Mutating a minibinder against a Bacteroidota translation initiation factor

Target, a translation initiation factor from Bacteroidota: MKKKKRITIYTDEPEYNQENEAQDLSPAEQNLFVCLDKKNRGGKVVTLVQRFVGSDEEIESLCKSLKQFCGVGGSVKDQEIIIQGDQRDKISTFLTKKKYPHKVR

Starting binder: SRIIKIGGITIEFVDDNVAILYYKDGDRTFYVQLRVDEEGDLTVAAKITDKERRRTIILIVRIKKKDFDYNAENVEKLLIKYLKILILLANQ

Predicted structure:
Amino acid sequence: MKKKKRITIYTDEPEYNQENEAQDLSPAEQNLFVCLDKKNRGGKVVTLVQRFVGSDEEIESLCKSLKQFCGVGGSVKDQEIIIQGDQRDKISTFLTKKKYPHKVR
Amino acid sequence: SRIIKIGGITIEFVDDNVAILYYKDGDRTFYVQLRVDEEGDLTVAAKITDKERRRTIILIVRIKKKDFDYNAENVEKLLIKYLKILILLANQ
């Protein structure tokens, strides 16, 4: 149902369209943000992984790995990963092992 | 890290090699990341997520060292430039 497109990129600094089929980011090129979210959840908490830049396939794959590592449920919504409960420590351990730069709050 | 906040825009100089811009406007979230690698080449990774339209737009641009003078002023300008590009794309 959802469609995602790679968009032609315009840059001021050459005068023509610099359309690159740029390679996806490696894990080391990400800068992820791991935080708790309690809002609109009836007192329950989730851990969010934000600022991922990549395809739906890539973020779903990361989400699957995080769910498996943490042993809990989760999903991808609006290009953010949602993991049930406060899993900040486990998520940080996994991201460090897989060489994803990140900040935890 | 150094953080600048102006008009709902957050710019963070994460370290010497990484700077980010974050901006939220209602149901739209804008993210721009600049990263320089060991060879001096720059990668711009930018994303907008629009919850209302259920749409995500991603831009990845790689810029050679010779095409960009890496310093705090130019990094800030480039982050804002790509935010403007994302806004333009989001409004289409």

All structures and binding effects here are computed estimates that only experiments could confirm.

Variant 1. Here K47R + I57R + R62E sharply lowers predicted binding relative to the starting design, the first incumbent. No reliable complex emerges. Originally, binder Lys47 hydrogen-bonds to the backbone of target Phe52 and Gln79, while binder Arg62 bonds to the backbone of target Gln23 and Asp24 and forms a salt bridge with Glu29. Glutamate at 62 would face a like charge, a plausible but unisolated cause.

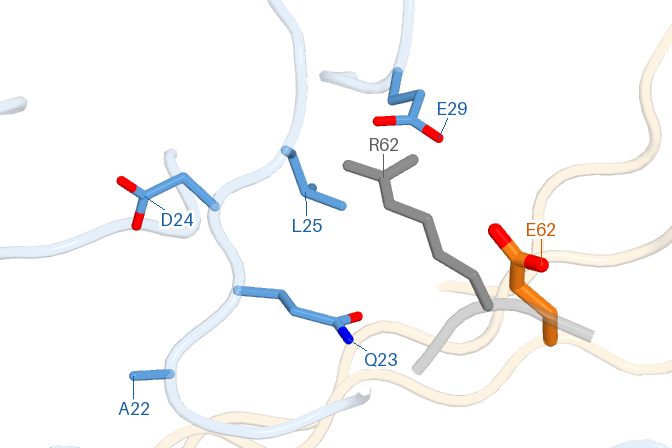
R62E near target Gln23, Asp24 and Glu29, with the old side chain gray, the new one orange and target residues blue. Here and below, any dashes link polar atoms that lie close in one sampled model; the text goes by what most predictions agree on, which may be fewer bonds.

Variant 2. In the R35F + R54E + Y82F variant, predicted recognition of the target is much poorer than in the incumbent. Binder Arg35 lies against target Glu29 and hydrogen-bonds to the backbone of Glu29 and Gln30. Phenylalanine has no side-chain donor and only grazes target Ala28, which may explain the drop. Binder Gln33 also loses its bond to target Asn31, while positions 54 and 82 make little or no contact.

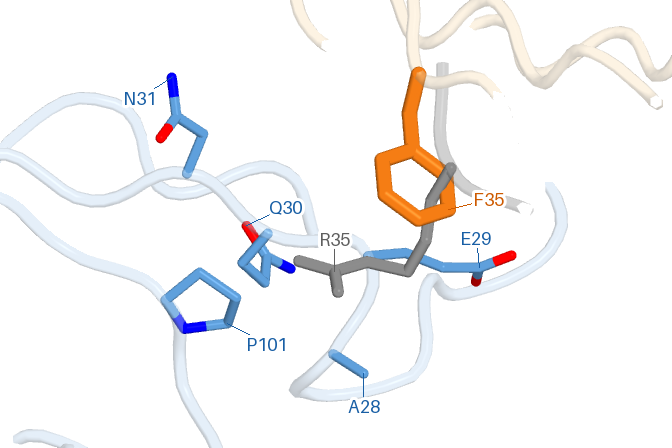
R35F beside target Ala28, Glu29 and Gln30.

Variant 3. When A45I + R54M + K81N is introduced into the incumbent, predicted binding declines steeply. The model cannot place the binder with confidence. Of the three original residues, only Ala45 has a lasting contact, nestling against target Leu25 and Val53. Isoleucine may be too bulky for that spot.

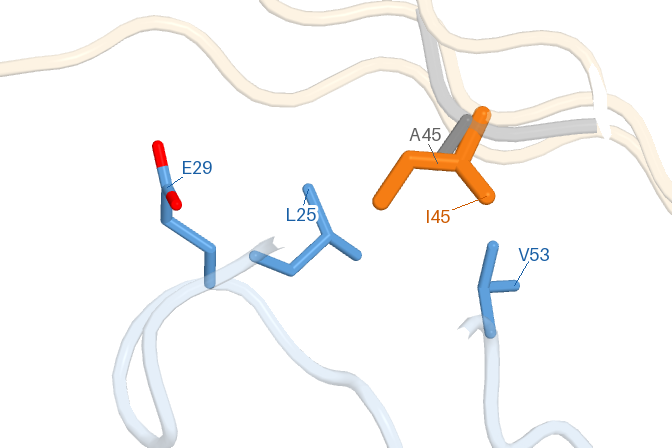
A45I, laid onto the earlier pose, with target Leu25, Glu29 and Val53.

Variant 4. Q33M + K51Q on the target: a probable wash in predicted binding. Binder Gln33 hydrogen-bonds to the backbone of target Glu29 and Asn31, whereas methionine simply rests on Asn31, as binder Val18 now does too. In a binder loop, Gln51 keeps the lysine's contact with target Asp78 and adds a hydrogen bond. Gains and losses may cancel, and the incumbent stays.

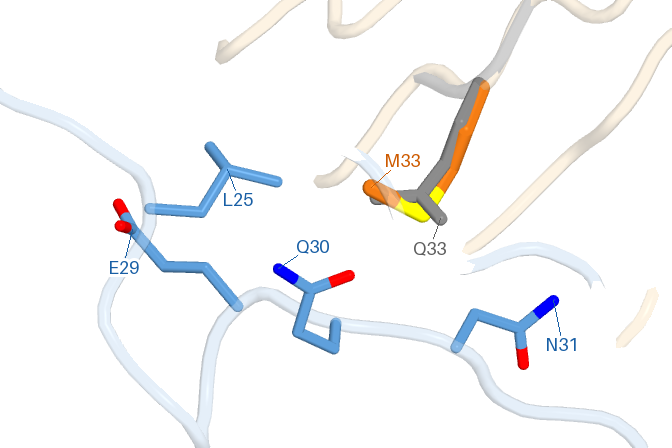
Q33M near target Glu29 and Asn31, with the old binder laid onto the new pose.

Variant 5. Q33N + A45V + I60M vs. the incumbent, in predicted binding: a large advantage to the incumbent. The variant has no dependable docking position. Asparagine shortens the donor at 33, valine enlarges Ala45, and methionine replaces the branched Ile60 that sits against target Arg6 and Leu25. Crowding around Leu25 is one possible explanation.

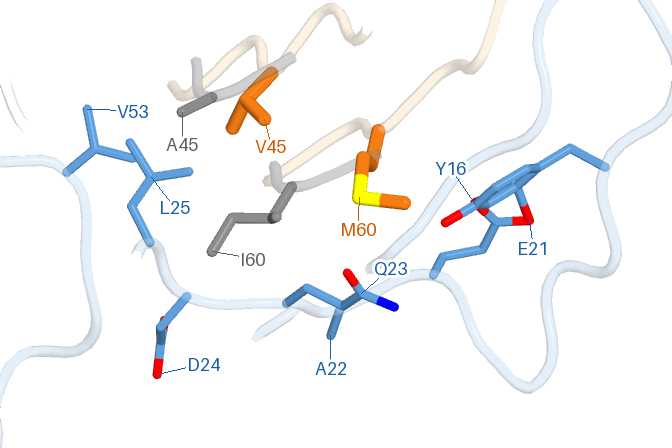
I60M and A45V around target Gln23, Leu25 and Val53.

Variant 6. Here S1I + R35E + A45I greatly lowers expected binding. The placement of the binder becomes uncertain. Binder Ser1 only skims target Lys103, so the other mutations are the likelier causes: Glu35 would remove backbone hydrogen bonds and put a negative charge near target Glu29, and Ile45 again adds bulk.

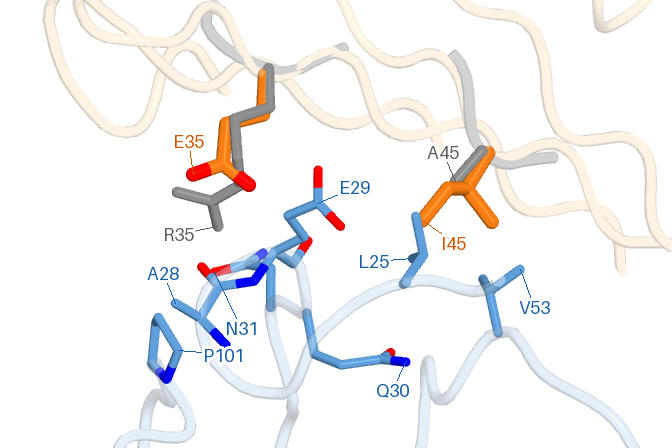
R35E and A45I, laid onto the earlier pose, with target Leu25, Glu29, Gln30 and Val53.

Variant 7. In the R35K + I60V + K81R variant, modelled recognition is poorer than in the incumbent. Binder Lys35 still bonds to the target backbone, at Ala28 and Gln30 instead of Glu29 and Gln30. Val60 keeps touching target Leu25 and makes a backbone hydrogen bond with Arg6, while Arg81 stays clear. Binder Glu12 switches from target Lys103 to Arg51, and binder Arg62 loses its bond to Gln23. Even conservative swaps seem to disturb this polar network.

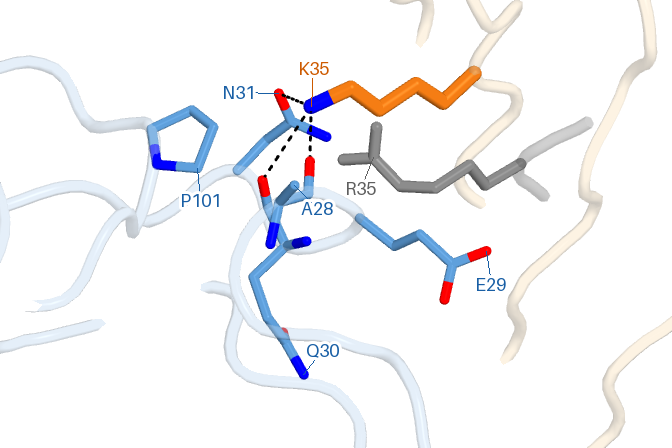
R35K beside target Ala28, Glu29 and Gln30.

Variant 8. When I58L + Y70F is introduced, predicted binding holds steady. Binder Leu58 keeps the isoleucine's contact with target Gly54, reaches Lys4 and forms a backbone hydrogen bond with Lys5. Position 70 remains off the interface. The binder shifts, gaining a salt bridge from Glu12 to target Arg51 but losing Gln33's bond to target Asn31 and Ile60's contact with target Leu25. The trade appears even, and neither mutation is kept.

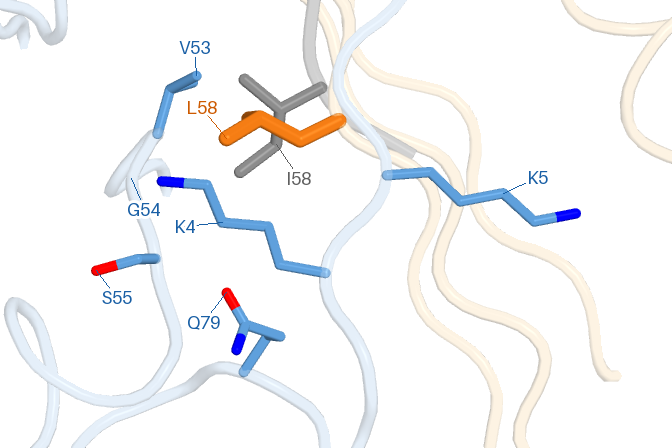
I58L near target Lys4, Lys5 and Gly54.

Variant 9. D37N + R54K + V75I on the target: a probable improvement in predicted binding. None of these binder positions has a persistent target contact before or after. Elsewhere, binder Glu12 gains a salt bridge to target Arg51, and binder Ile20 settles against the same arginine. The effect looks indirect, and the contacts do not reveal which mutation produces it. All three pass into the new incumbent.

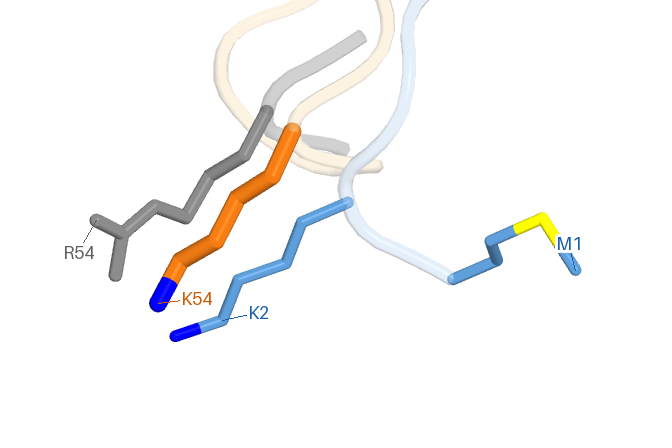
R54K with target Met1 and Lys2.

Variant 10. L42V + T43V vs. the incumbent, in modelled binding: advantage to the incumbent. Binder position 42 stays away from the target, and position 43 brushes target Leu25 and Glu29 with either side chain. Binder Glu12 and Ile20, however, both let go of target Arg51. That may contribute, though the local contacts do not explain why it happens.

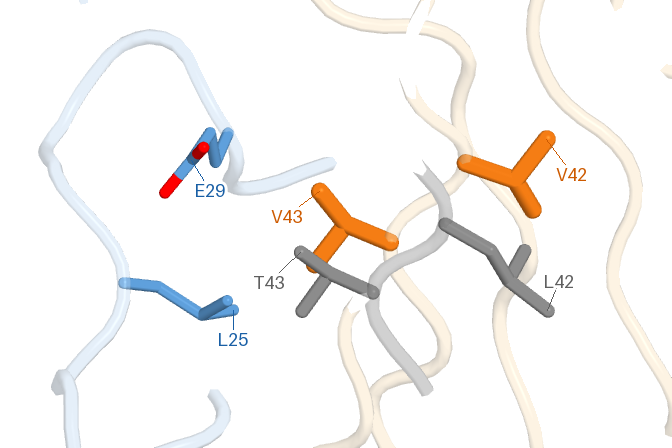
T43V and L42V with target Leu25 and Glu29.

Variant 11. Here K47E + R62L + I85T lowers predicted binding severely. No trustworthy bound arrangement is found. Neither glutamate at 47 nor leucine at 62 can donate side-chain hydrogen bonds to the target backbone, and leucine also forfeits the salt bridge with target Glu29. Losing both anchors seems a likelier cause than changing Ile85, a helix residue outside the interface.

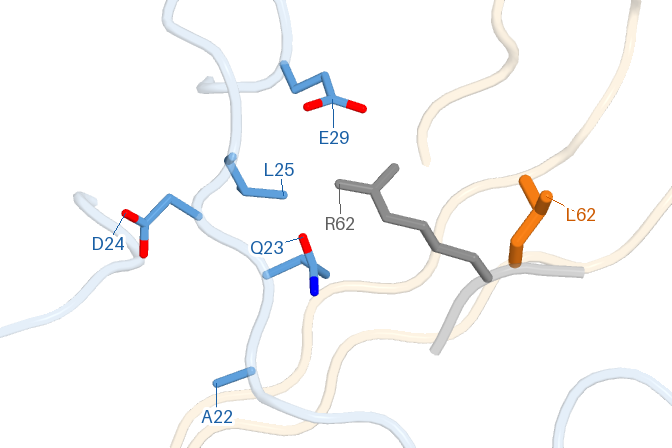
R62L near target Gln23, Asp24 and Glu29.

Variant 12. In the A45R + I58F + I63S variant, expected recognition is far poorer than in the incumbent. The model settles on no credible complex. Arginine would force a long, charged side chain against target Leu25 and Val53, and phenylalanine would put a ring where binder Ile58 meets target Gly54. Binder Ile63 makes no regular target contact, though serine there could weaken the binder's own fold.

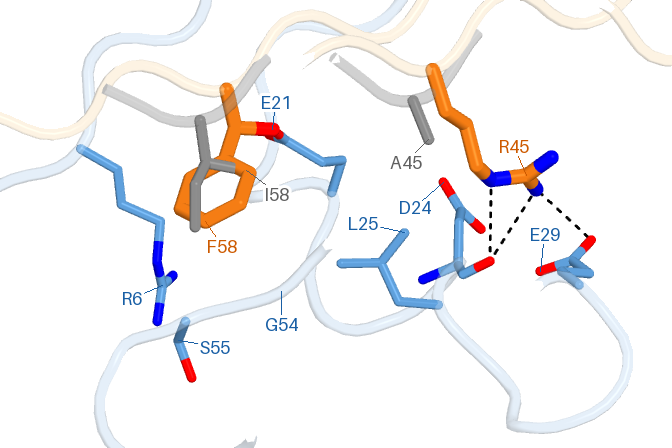
I58F and A45R with target Arg6, Leu25, Glu29 and Gly54.

Variant 13. When Q33A + A45W is introduced, computed binding declines drastically. Again the binder cannot be reliably positioned. Alanine removes binder Gln33's hydrogen bonding, but variant 4 gave that up without a net penalty. Suspicion therefore falls on tryptophan, the largest side chain, replacing the alanine next to target Leu25 and Val53.

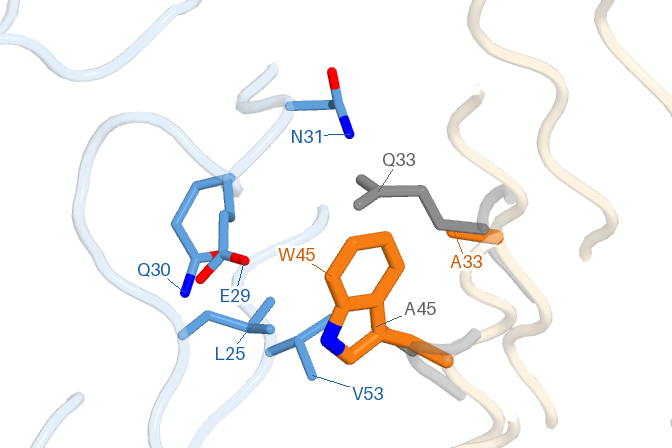
A45W and Q33A with target Leu25, Glu29, Asn31 and Val53.

Variant 14. K47I + I58V on the target: a probable impairment of predicted binding. Binder Ile47 leans on target Arg51, Val53 and Gln79 but cannot reproduce the lysine's backbone hydrogen bonds. The shorter Val58 makes only glancing contacts, including with target Gly54. The binder moves, bringing Ile60 against target Val53 while Glu12 and Ile20 leave target Arg51. The new nonpolar contacts apparently fail to cover the losses.

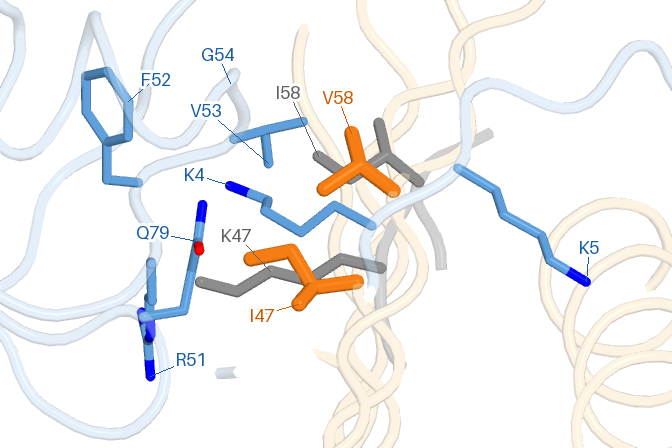
I58V and K47I with target Arg51, Phe52, Val53, Gly54 and Gln79.

Variant 15. D67L + L89F vs. the incumbent, in predicted binding: a tie. Neither binder position holds a target contact before or after. The pose nevertheless changes, and binder Glu12 and Ile20 lose target Arg51 at no evident cost, so those contacts alone cannot account for the earlier outcomes. The incumbent stays.

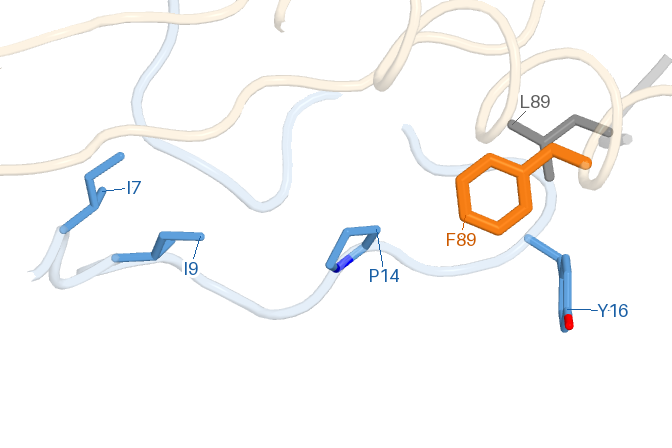
L89F with target Ile7, Ile9, Pro14 and Tyr16.

Variant 16. Here I20L + Y22E raises predicted binding. Both mutations lie on the binder's third strand. Leu20 preserves the isoleucine's contact with target Arg51, and Glu22 forms a salt bridge with that arginine, where tyrosine had no lasting partner. The added charge pair is the natural explanation, although the mutations are not tested separately. Both join the incumbent.

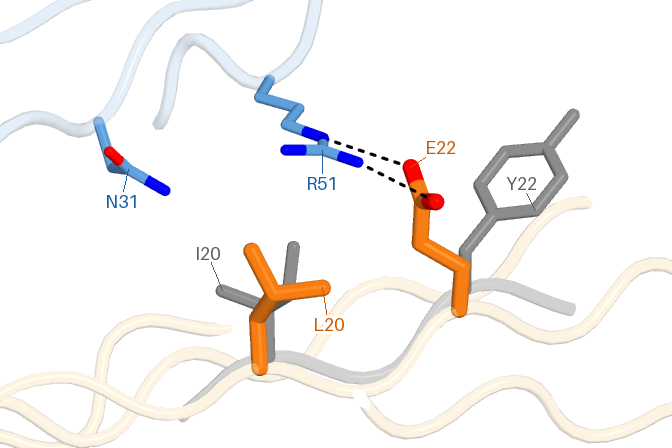
I20L and Y22E with target Asn31 and Arg51.

Variant 17. In the V14I + Y82F variant, modelled recognition is about equal to that of the incumbent. Binder position 14 only skims target Asn31 with either residue. Phe82 gives up the tyrosine's faint contact with target Lys5, and binder Lys47 moves snugly against target Gln79. These changes look peripheral and are not kept. The tie also suggests that Y82F was not the main problem in variant 2.

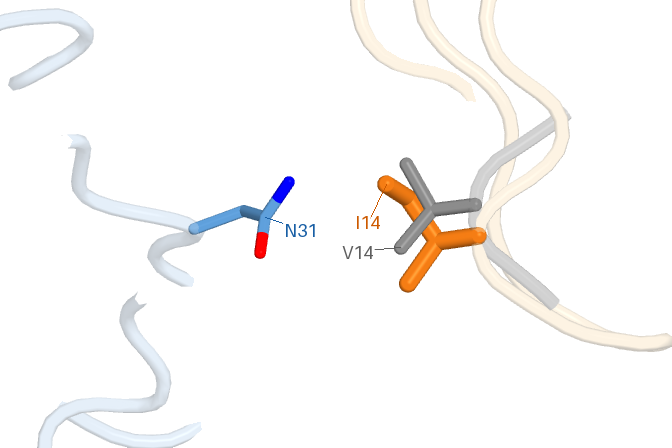
V14I beside target Asn31.

Variant 18. When K47E + I60T is introduced, predicted binding declines sharply. No convincing complex forms. Glutamate again removes the donor to the backbone of target Phe52 and Gln79, and would probably repel their carbonyl oxygens. In this incumbent, binder Ile60 makes a backbone hydrogen bond with target Thr8 and rests on Leu25. Threonine could keep the bond but would offer Leu25 a smaller, more polar partner.

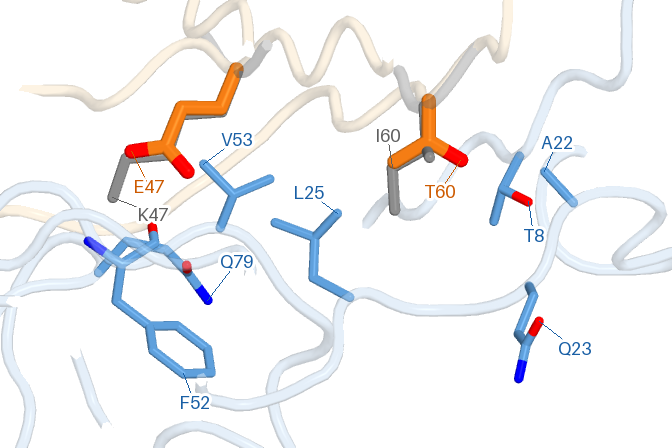
I60T and K47E, laid onto the earlier pose, with target Thr8, Leu25, Phe52 and Gln79.

Variant 19. I57V + I58S + R62K on the target: a probable impairment of computed binding. Binder position 57 remains marginal. Ser58 retains a backbone hydrogen bond with target Tyr10 but loses the isoleucine's close fit against Tyr10 and Gly54. Lys62 keeps the bond to target Asp24 and the salt bridge with Glu29, but not the bond to Gln23. Binder Leu20, Lys51 and Leu59 also lose contacts, while Ile60 reaches target Val53. Both Ser58 and Lys62 plausibly contribute.

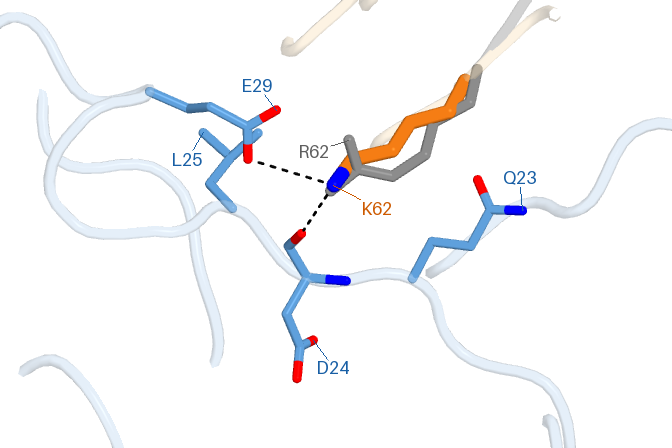
R62K near target Gln23, Asp24 and Glu29.

The best design overall is variant 16, which carries I20L + Y22E + D37N + R54K + V75I. Its interface is modelled with confidence, and it is predicted to bind far better than the starting design.

Final binder: SRIIKIGGITIEFVDDNVALLEYKDGDRTFYVQLRVNEEGDLTVAAKITDKERKRTIILIVRIKKKDFDYNAENIEKLLIKYLKILILLANQ

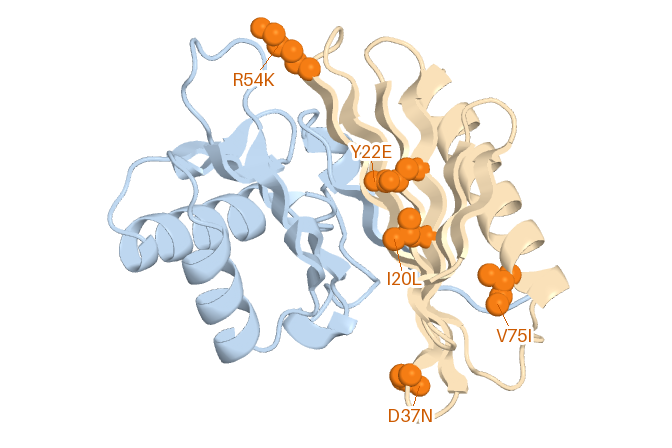
The final complex, with the target pale blue, the binder pale orange and the side chains that differ from the start as orange spheres.

Against this target, the predictions favor long, positively charged hydrogen-bond donors aimed at exposed backbone: binder Arg35 at target Glu29 and Gln30, Lys47 at Phe52 and Gln79, and Arg62 at Gln23 and Asp24, with its salt bridge to Glu29. Every variant altering one of these is predicted to bind less well, even with lysine and arginine interchanged, although other mutations always come along.

The nonpolar patch at target Leu25 and Val53 appears to want a small residue at binder position 45, since every variant enlarging the alanine loses a reliable complex. Binder Tyr31 and Ile60 cover the same patch. Position 58 seems to suit isoleucine or leucine, and in the final model the backbones of binder Ile58 and Ile60 pair with target Tyr10 and Thr8. Target Arg51 is favorably met by binder Glu12 and Glu22, with Leu20 alongside, and Glu12 also reaches target Lys103. Binder positions 33 and 51 look more tolerant.

The predictions argue against bulk at binder position 45, acidic or nonpolar residues at 35, 47 and 62, and smaller side chains at 58 and 60.